Nanobody edits against a bacterial DUF1653 domain-containing protein

The target is a DUF1653 domain-containing protein from bacteria.

Target sequence: MKIGKYQHYKGKTYEVIGIAQHSETLEELVVYRAPYKSVEFGENVLWVRPLKMFGESIKIDGKDVPRFKYIGRG

Starting nanobody: QVQLQESGGGLVQAGGSLRLSCAASGSTISGKLAGWYRQAPGKQREFVAISGDVRANYAGSVKGRFTISRDNAKNTVYLQMNSLEPEDTAVYYCNVKDDGDDYWGQGTQVTVSA

Predicted starting complex, target first:
């Protein structure tokens, strides 16, 4: 998996920082930053998501679309 | 896709209480963020409260007066509103966040009279 900027299929962009392992389960988690402010969560929040879910494709209008598409380093 | 239906709005005197409910269908709310927003006439929609499965965040203006809760078995989110003030008058919207999508209900009117 490449480090850098990814675009969610709904259009927002995120910065993938790396892949972490859950210390008790060994599940791989993508660590990514939302470069946005929100009143709900604050600014520049670090999120985690299972690698499987981050890397999967979804169906939109009968086509397979990546959930997150690599768009460069930045 | 998640469909949301709010209920429990109404007219109440200042100092009173109301409990809003939001029934979700089409998908489970377990593992997802669900919350409440409100919009008063002539104003932008503003954040009220949001809940994950474990913790909740509140807007400063409602903290200590409002409590968000959820019942994942009933697929339902609640907003207990205490010590209501006229400034709380708004249409209240339920929100569920799912993978970058925001799903909204139709809203329920809350009116607080002096």
């Amino acid at each position: 998996m490449k480090i850098g900027k990814y675009q969610h299929y709904k259009g927002k962009t995120y910065e993938v920082i790396g892949i972490a392992q859950h210390s008790e389960t060994l599940e791989e988690l993508v660590v990514y930053r939302a470069p946005y402010k929100s009143v709900e969560f604050g600014e520049n929040v670090l999120w985690v998501r299972p690698l499987k879910m981050f890397g999967e494709s979804i169906k939109i209008d009968g086509k397979d679309v990546p959930r997150f598409k690599y768009i460069g380093r930045g | 896709q998640v469909q949301l239906q709010e209920s429990g709005g109404g007219l109440v005197q200042a100092g009173g209480s109301l409990r809003l409910s939001c029934a979700a269908s089409g998908s489970t709310i377990s593992g997802k963020l669900a919350g409440w927003y409100r919009q008063a006439p002539g104003k932008q929609r503003e954040f009220v409260a949001i809940s994950g499965d474990v913790r909740a965040n509140y807007a400063g203006s409602v903290k200590g007066r409002f409590t968000i809760s959820r019942d994942n078995a009933k697929n339902t989110v609640y907003l207990q509103m205490n010590s209501l003030e006229p400034e709380d008058t708004a249409v209240y919207y339920c929100n569920v966040k799912d993978d970058g999508d925001d799903y909204w209900g139709q809203g329920t009117q809350v009116t607080v009279s002096a």

Every structure and every effect on binding described here is computed; nothing has been measured in the laboratory.

The first variant carries two edits to the starting nanobody, our first template: I50H in CDR2 and D101W in CDR3, with residues counted sequentially along each chain. The predicted effect is strongly negative, so the template stays as it is. In the template, Ile50 lies against the target's Glu40 and Phe41, while Asp101 forms a salt bridge with the target's Lys10. The variant gives no reliable binding pose, so its new contacts cannot be read. One plausible factor is that tryptophan has no charge to pair with Lys10, but the two edits are not separated.

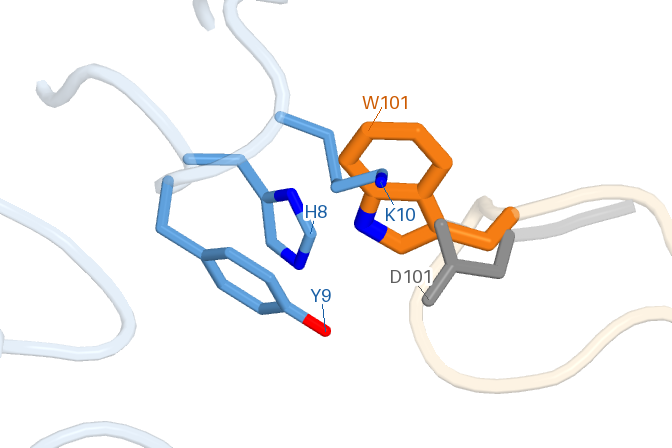
Close-up of D101W laid onto the earlier design's pose, with the old side chain in gray, the new one in orange and the target's His8, Tyr9 and Lys10 in blue. Throughout, dashed lines are the polar contacts of just the one model drawn; the discussion ignores those that don't recur across predictions.

The next variant makes one CDR3 edit, G100S. The predicted effect is neutral, and the template is kept. Gly100 only grazes the target's His8 and Lys10; Ser100 only grazes His8 and Tyr14. Serine is a small side chain, and it probably adds too little contact to matter.

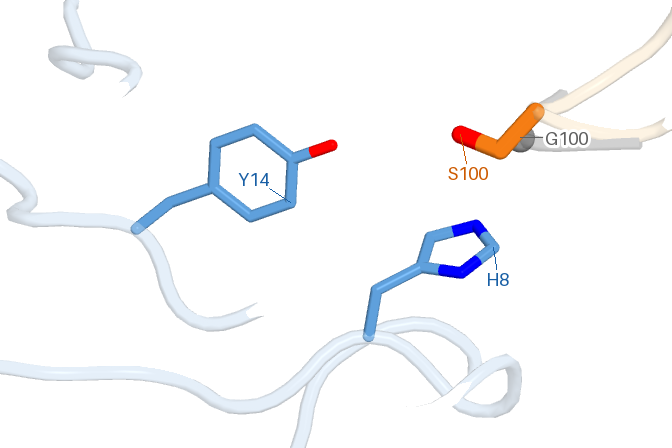
Close-up of G100S beside the target's His8 and Tyr14.

D99K, also in CDR3, reverses a charge. It is expected to leave affinity about the same, and the template does not change. Asp99 hydrogen-bonds to the target's His8, touches Tyr9 and forms a salt bridge with Arg67. Lys99 gives these up and sits close to Arg67, a like charge, but it forms a salt bridge with the target's Glu56, and the binder's Asp101 now pairs with Arg67. The gains may roughly offset the losses.

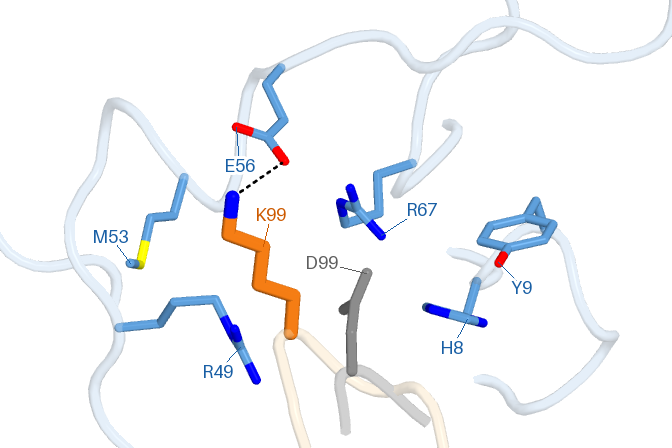
Close-up of D99K among target residues including His8, Glu56 and Arg67.

The following variant pairs I50F in CDR2 with D101E in CDR3. It is expected to reduce affinity greatly, and the template stands. Once again the model offers no dependable pose. Glutamate keeps the negative charge of Asp101, and phenylalanine keeps position 50 hydrophobic, so the contacts do not explain the result, nor do they show which edit is responsible.

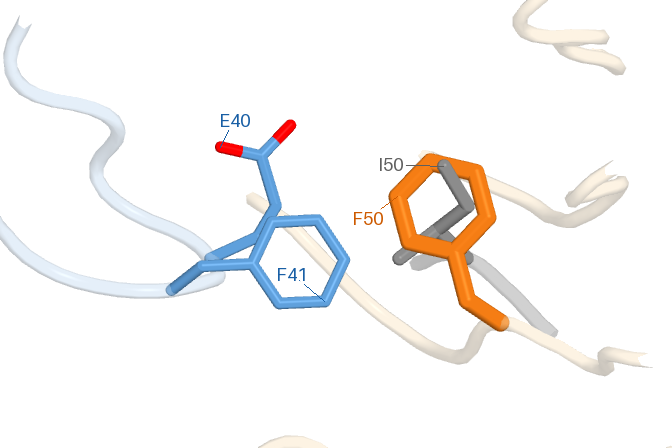
Close-up of I50F near the target's Glu40 and Phe41.

D98Y is a single CDR3 edit. The predicted effect is positive, and the variant becomes the new template. Asp98 has no lasting contact with the target, whereas Tyr98 rests against the target's Met53. An aromatic ring probably suits this hydrophobic neighbor better than a charged carboxylate does.

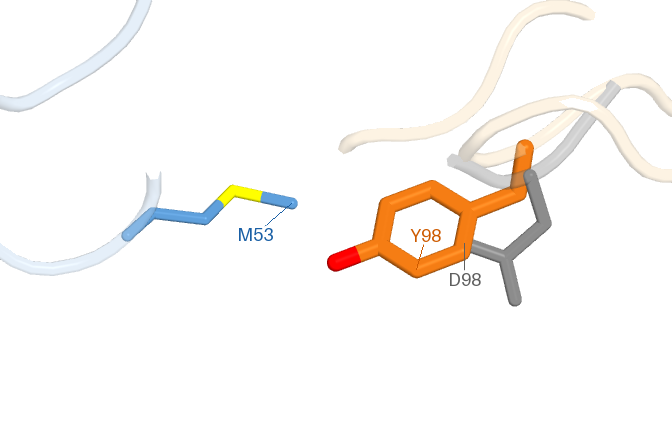
Close-up of D98Y beside the target's Met53.

Two edits come together next: L33F in CDR1 and K97R in CDR3. This pair is expected to enhance affinity, and both edits are carried into the template. Leu33 touches the target's Phe41; Phe33 reaches both Phe41 and Trp47. Lys97 makes only slight contact with the target's Glu40, while Arg97 forms a salt bridge with it. Some CDR3 contacts weaken, including Tyr98 against Met53. The added aromatic contact and the new charge pair may both help, but their shares cannot be told apart.

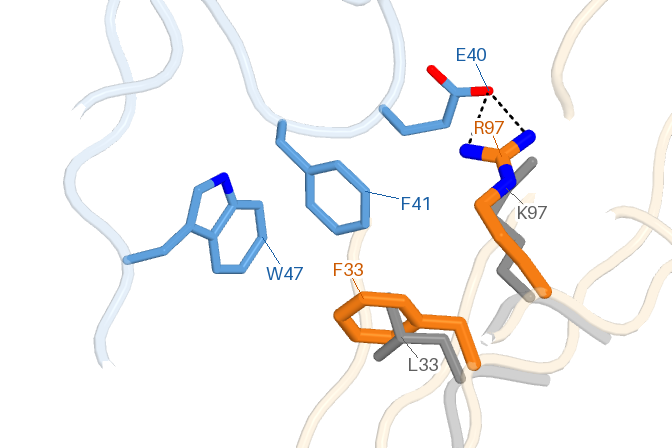
Close-up of L33F and K97R with the target's Glu40, Phe41 and Trp47.

Y98V then replaces the tyrosine in CDR3. The predicted effect is strongly negative, and the template keeps Tyr98. Tyr98 touches Met53 only lightly here, yet Val98 makes no lasting contact at all, and neighboring Asp99 loses its hydrogen bond to the target's His8 and its salt bridge with Arg49. Valine is smaller and has no aromatic ring, which may leave this part of CDR3 less well anchored.

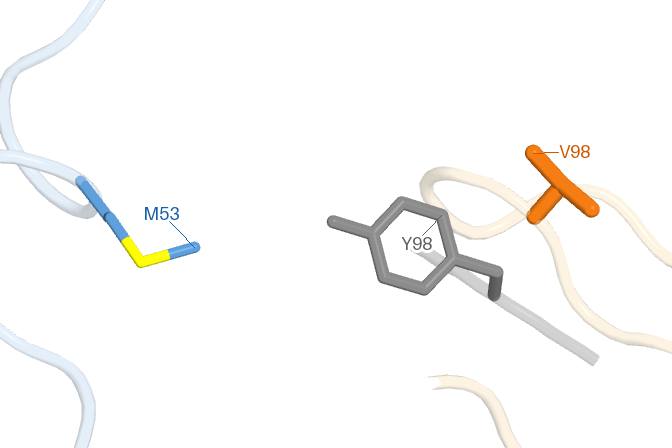
Close-up of Y98V beside the target's Met53.

Another variant combines F33L in CDR1 with R97K and Y98R in CDR3. It is expected to reduce affinity sharply, so none of the three is kept. The template's contacts at these positions are with the target's Phe41 and Trp47, Glu40, and Met53 respectively. No trustworthy pose emerges for the variant. Arginine places a positive charge where the template has an aromatic ring near Met53, a possible factor among three edits that are not separated.

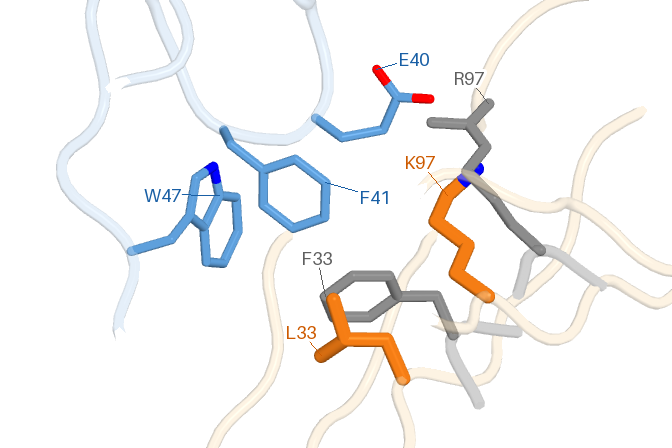
Close-up of F33L and R97K with the target's Glu40, Phe41 and Trp47.

D99P and D101N are both in CDR3. The predicted effect of the pair is strongly negative, and the template is unchanged. In it, Asp99 hydrogen-bonds to His8 and forms salt bridges with the target's Arg49 and Arg67, while Asp101 pairs with Lys10. The variant has no dependable pose, but neither proline nor asparagine carries a charge, so these salt bridges cannot be kept.

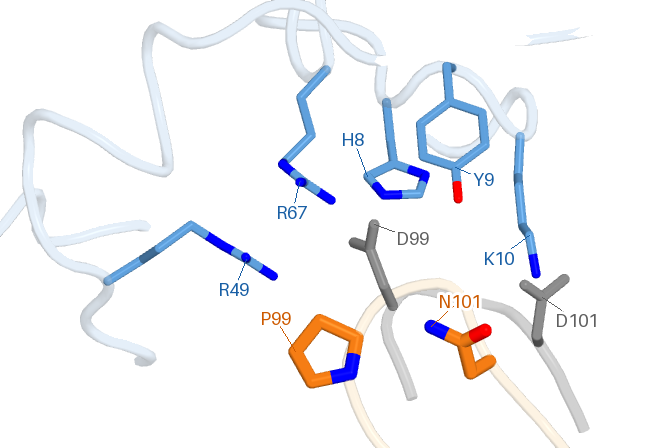
Close-up of D99P and D101N among target residues including His8, Lys10, Arg49 and Arg67.

The next variant joins F33L in CDR1, V54G in CDR2 and Y98R in CDR3. It is expected to lower affinity greatly, and the template stays. Leu33 keeps Phe41 but loses Trp47, and Arg98 has no lasting contact. Position 54 has none before or after. Asp99 and Asp101 pick up some contacts, which evidently do not compensate. The loss of aromatic surface at 33 and 98 is a reasonable suspect, though the edits are not isolated.

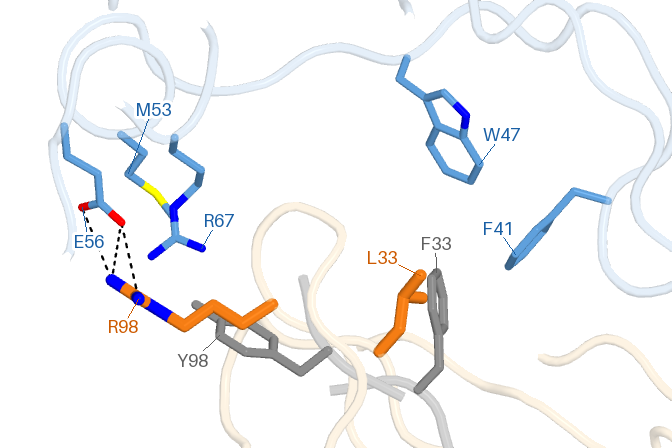
Close-up of F33L and Y98R with target residues including Phe41, Trp47 and Met53.

F33W exchanges one aromatic residue in CDR1 for a larger one. The predicted effect is strongly negative, and Phe33 remains in the template. Phe33 touches Phe41 and Trp47, but no reliable pose is found for Trp33. Both side chains are aromatic, so size is the likelier problem: tryptophan may be too bulky for this spot.

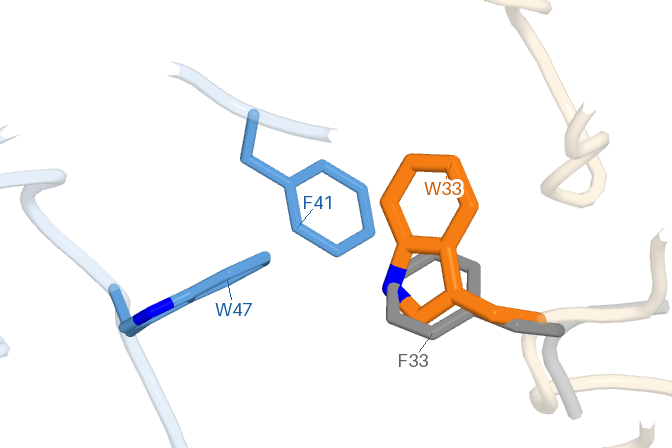
Close-up of F33W near the target's Phe41 and Trp47.

D99P now appears alone in CDR3. It is expected to reduce affinity greatly, so Asp99 stays. Pro99 only skims the target's Tyr9 and Arg67, and the hydrogen bond to His8 and the salt bridges with Arg49 and Arg67 are gone. Nearby, the backbone of Gly100 gains a hydrogen bond to Tyr9, and Asp102 takes over the salt bridge with Lys10 from Asp101. The likely cost is the negative charge facing two arginines.

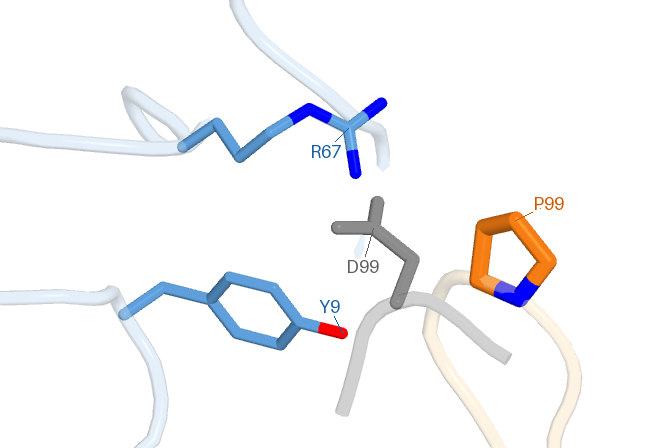
Close-up of D99P, with the old binder laid onto the new pose, and the target's Tyr9 and Arg67.

F33R in CDR1 is then combined with R97H and D101E in CDR3. The predicted effect is strongly negative, and the template is retained. Arg33 still touches Phe41 and Trp47, and Glu101 pairs with both Lys10 and Arg67 and hydrogen-bonds to Tyr9. However, His97 no longer forms the salt bridge with Glu40, and Asp99 loses its links to His8 and Arg49. Those lost polar contacts may outweigh the gains, but no single edit can be blamed.

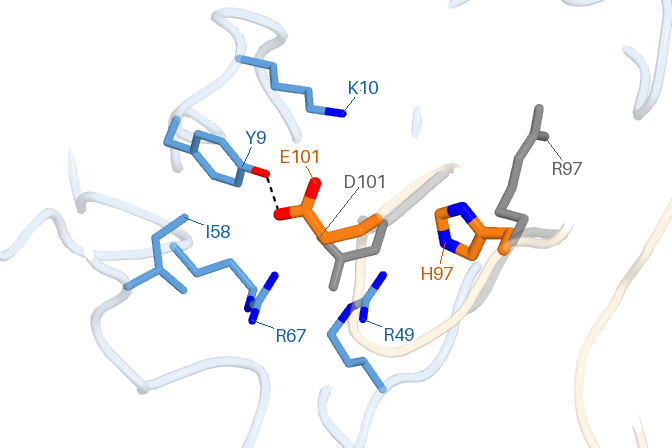
Close-up of D101E and R97H, with the old binder laid onto the new pose, and target residues including Tyr9, Lys10, Arg49 and Arg67.

I50E in CDR2 and Y98W in CDR3 make up the next variant. It is expected to reduce affinity strongly, and neither edit is carried forward. No credible pose results. Ile50 lies beside the target's Glu40, so a glutamate there would bring two negative charges together, a likely difficulty; the effect of Trp98 cannot be judged from this pair.

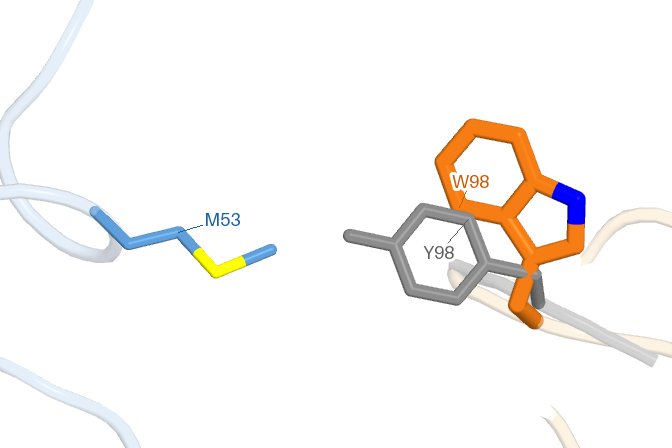
Close-up of Y98W laid onto the earlier design's pose, beside the target's Met53.

F33N in CDR1 and Y98E in CDR3 each replace an aromatic residue with a polar one. The predicted effect is strongly negative, and the template is kept. The model yields no firm pose. Asparagine and glutamate are poorly suited to the largely hydrophobic surroundings of Phe41, Trp47 and Met53, which probably contributes.

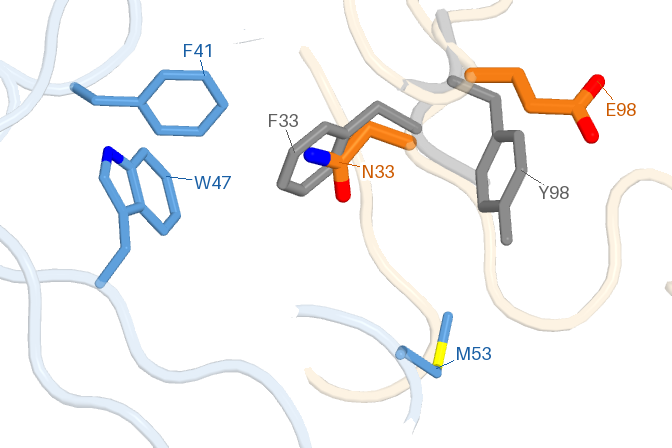
Close-up of F33N and Y98E with the target's Phe41, Trp47 and Met53.

N57R is a lone CDR2 edit. The predicted effect is neutral, and the template keeps Asn57. Both side chains hydrogen-bond to the backbone of Glu40. Arg57 also leans on Phe41, while the binder's Tyr37 loses its packing against Glu40. Keeping the shared hydrogen bond may be why little changes.

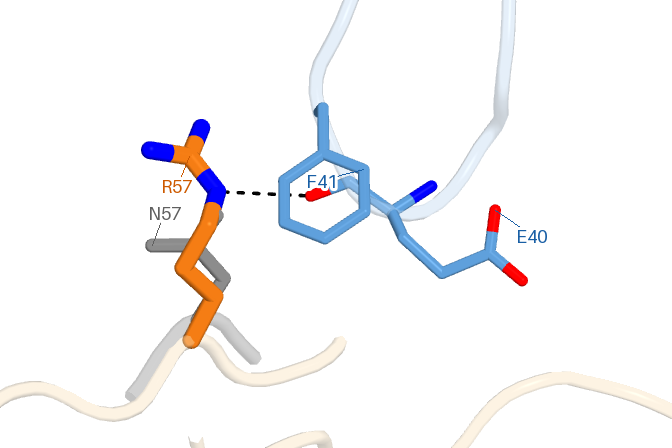
Close-up of N57R near the target's Glu40 and Phe41.

F33Q in CDR1 comes with N57D in CDR2. Together they are expected to reduce affinity greatly, and the template is unchanged. Gln33 keeps Phe41 but loses Trp47, and Asp57 loses the hydrogen bond to Glu40's backbone. Asp57 also brings a negative charge near Glu40, which is probably unfavorable, although the two edits cannot be weighed separately.

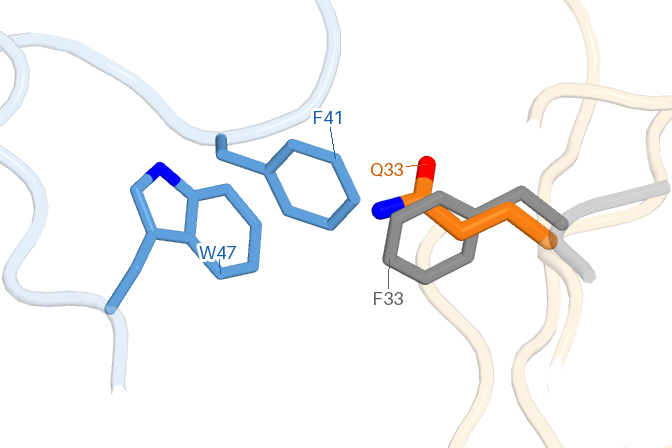
Close-up of F33Q near the target's Phe41 and Trp47.

Three CDR3 edits arrive together: Y98W, G100Y and D101Q. The predicted effect is strongly positive, and all three enter the template. Trp98 packs firmly against Met53, where Tyr98 had only light contact. Tyr100 lies against His8 and Tyr14 and hydrogen-bonds to the target's Tyr32. Gln101 replaces the salt bridge with Lys10 by a hydrogen bond, and Asp99 gains contacts with His8, Met53 and Arg67. The added aromatic surface is a likely contributor, but no variant separates the three.

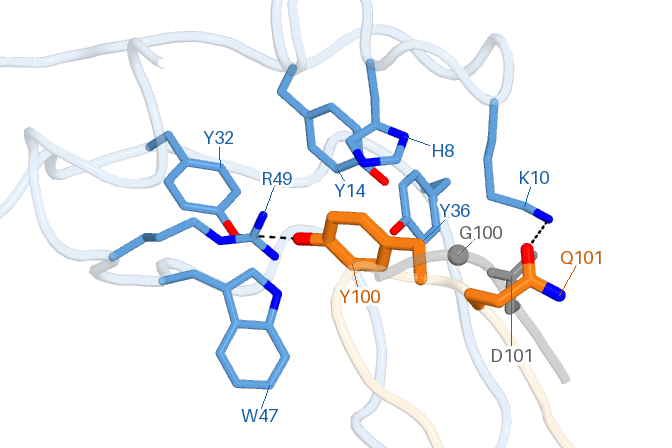
Close-up of G100Y and D101Q with target residues including His8, Lys10, Tyr14 and Tyr32.

F33I returns to CDR1. The predicted effect is negative, though not severely so, and Phe33 stays. Ile33 still touches Phe41 but no longer reaches Trp47. Isoleucine is hydrophobic but lacks an aromatic ring, so it probably covers less of this surface.

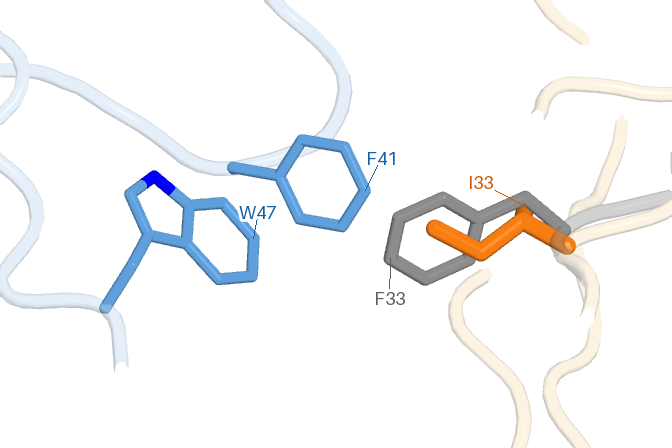
Close-up of F33I near the target's Phe41 and Trp47.

The best design overall is therefore the variant with Y98W, G100Y and D101Q, which also carries L33F and K97R. Its predicted affinity is far better than that of the starting nanobody.

Final design: QVQLQESGGGLVQAGGSLRLSCAASGSTISGKFAGWYRQAPGKQREFVAISGDVRANYAGSVKGRFTISRDNAKNTVYLQMNSLEPEDTAVYYCNVRWDYQDYWGQGTQVTVSA

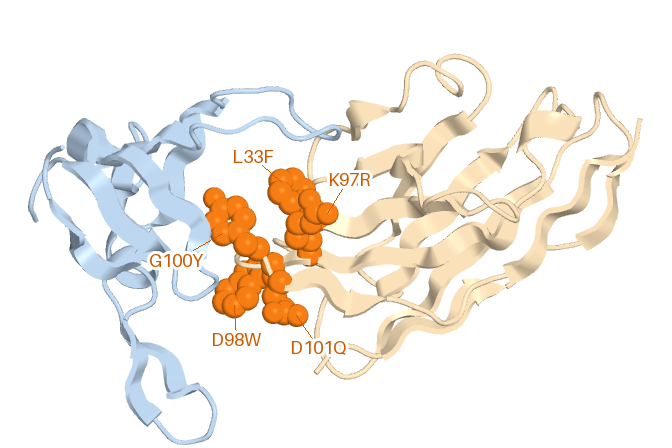
The whole final complex, with the target in pale blue, the binder in pale orange and the side chains that differ from the start as orange spheres.

What the predictions favor is a binder with fitted aromatic groups and well-placed charges. Position 33 wants phenylalanine, against Phe41 and Trp47: isoleucine alone is worse and tryptophan alone much worse, while leucine and polar replacements fail only in combinations. Position 98 wants an aromatic residue near Met53. Tyrosine improves on aspartate and valine is much worse than tyrosine; whether tryptophan beats tyrosine by itself is untested.

At position 99, aspartate suits His8, Arg49 and Arg67, and proline should be avoided. Lysine is neutral in the starting design but is not retried later. At position 97, arginine can pair with Glu40, though its own contribution is never isolated. Position 100 accepts serine without benefit, and tyrosine there belongs to the successful trio. Position 101 faces Lys10, where glutamine works within that trio; no edit there is tested alone.

In CDR2, Ile50 rests on Glu40 and Phe41, and every variant that replaces it does far worse, always alongside another edit, so keeping it is the cautious choice. Position 57 wants a side chain that can hydrogen-bond to Glu40's backbone, as asparagine and arginine both do; a negative charge there is doubtful. The framework residues Tyr37 and Phe47 also touch the Glu40 region, but no edit tests them.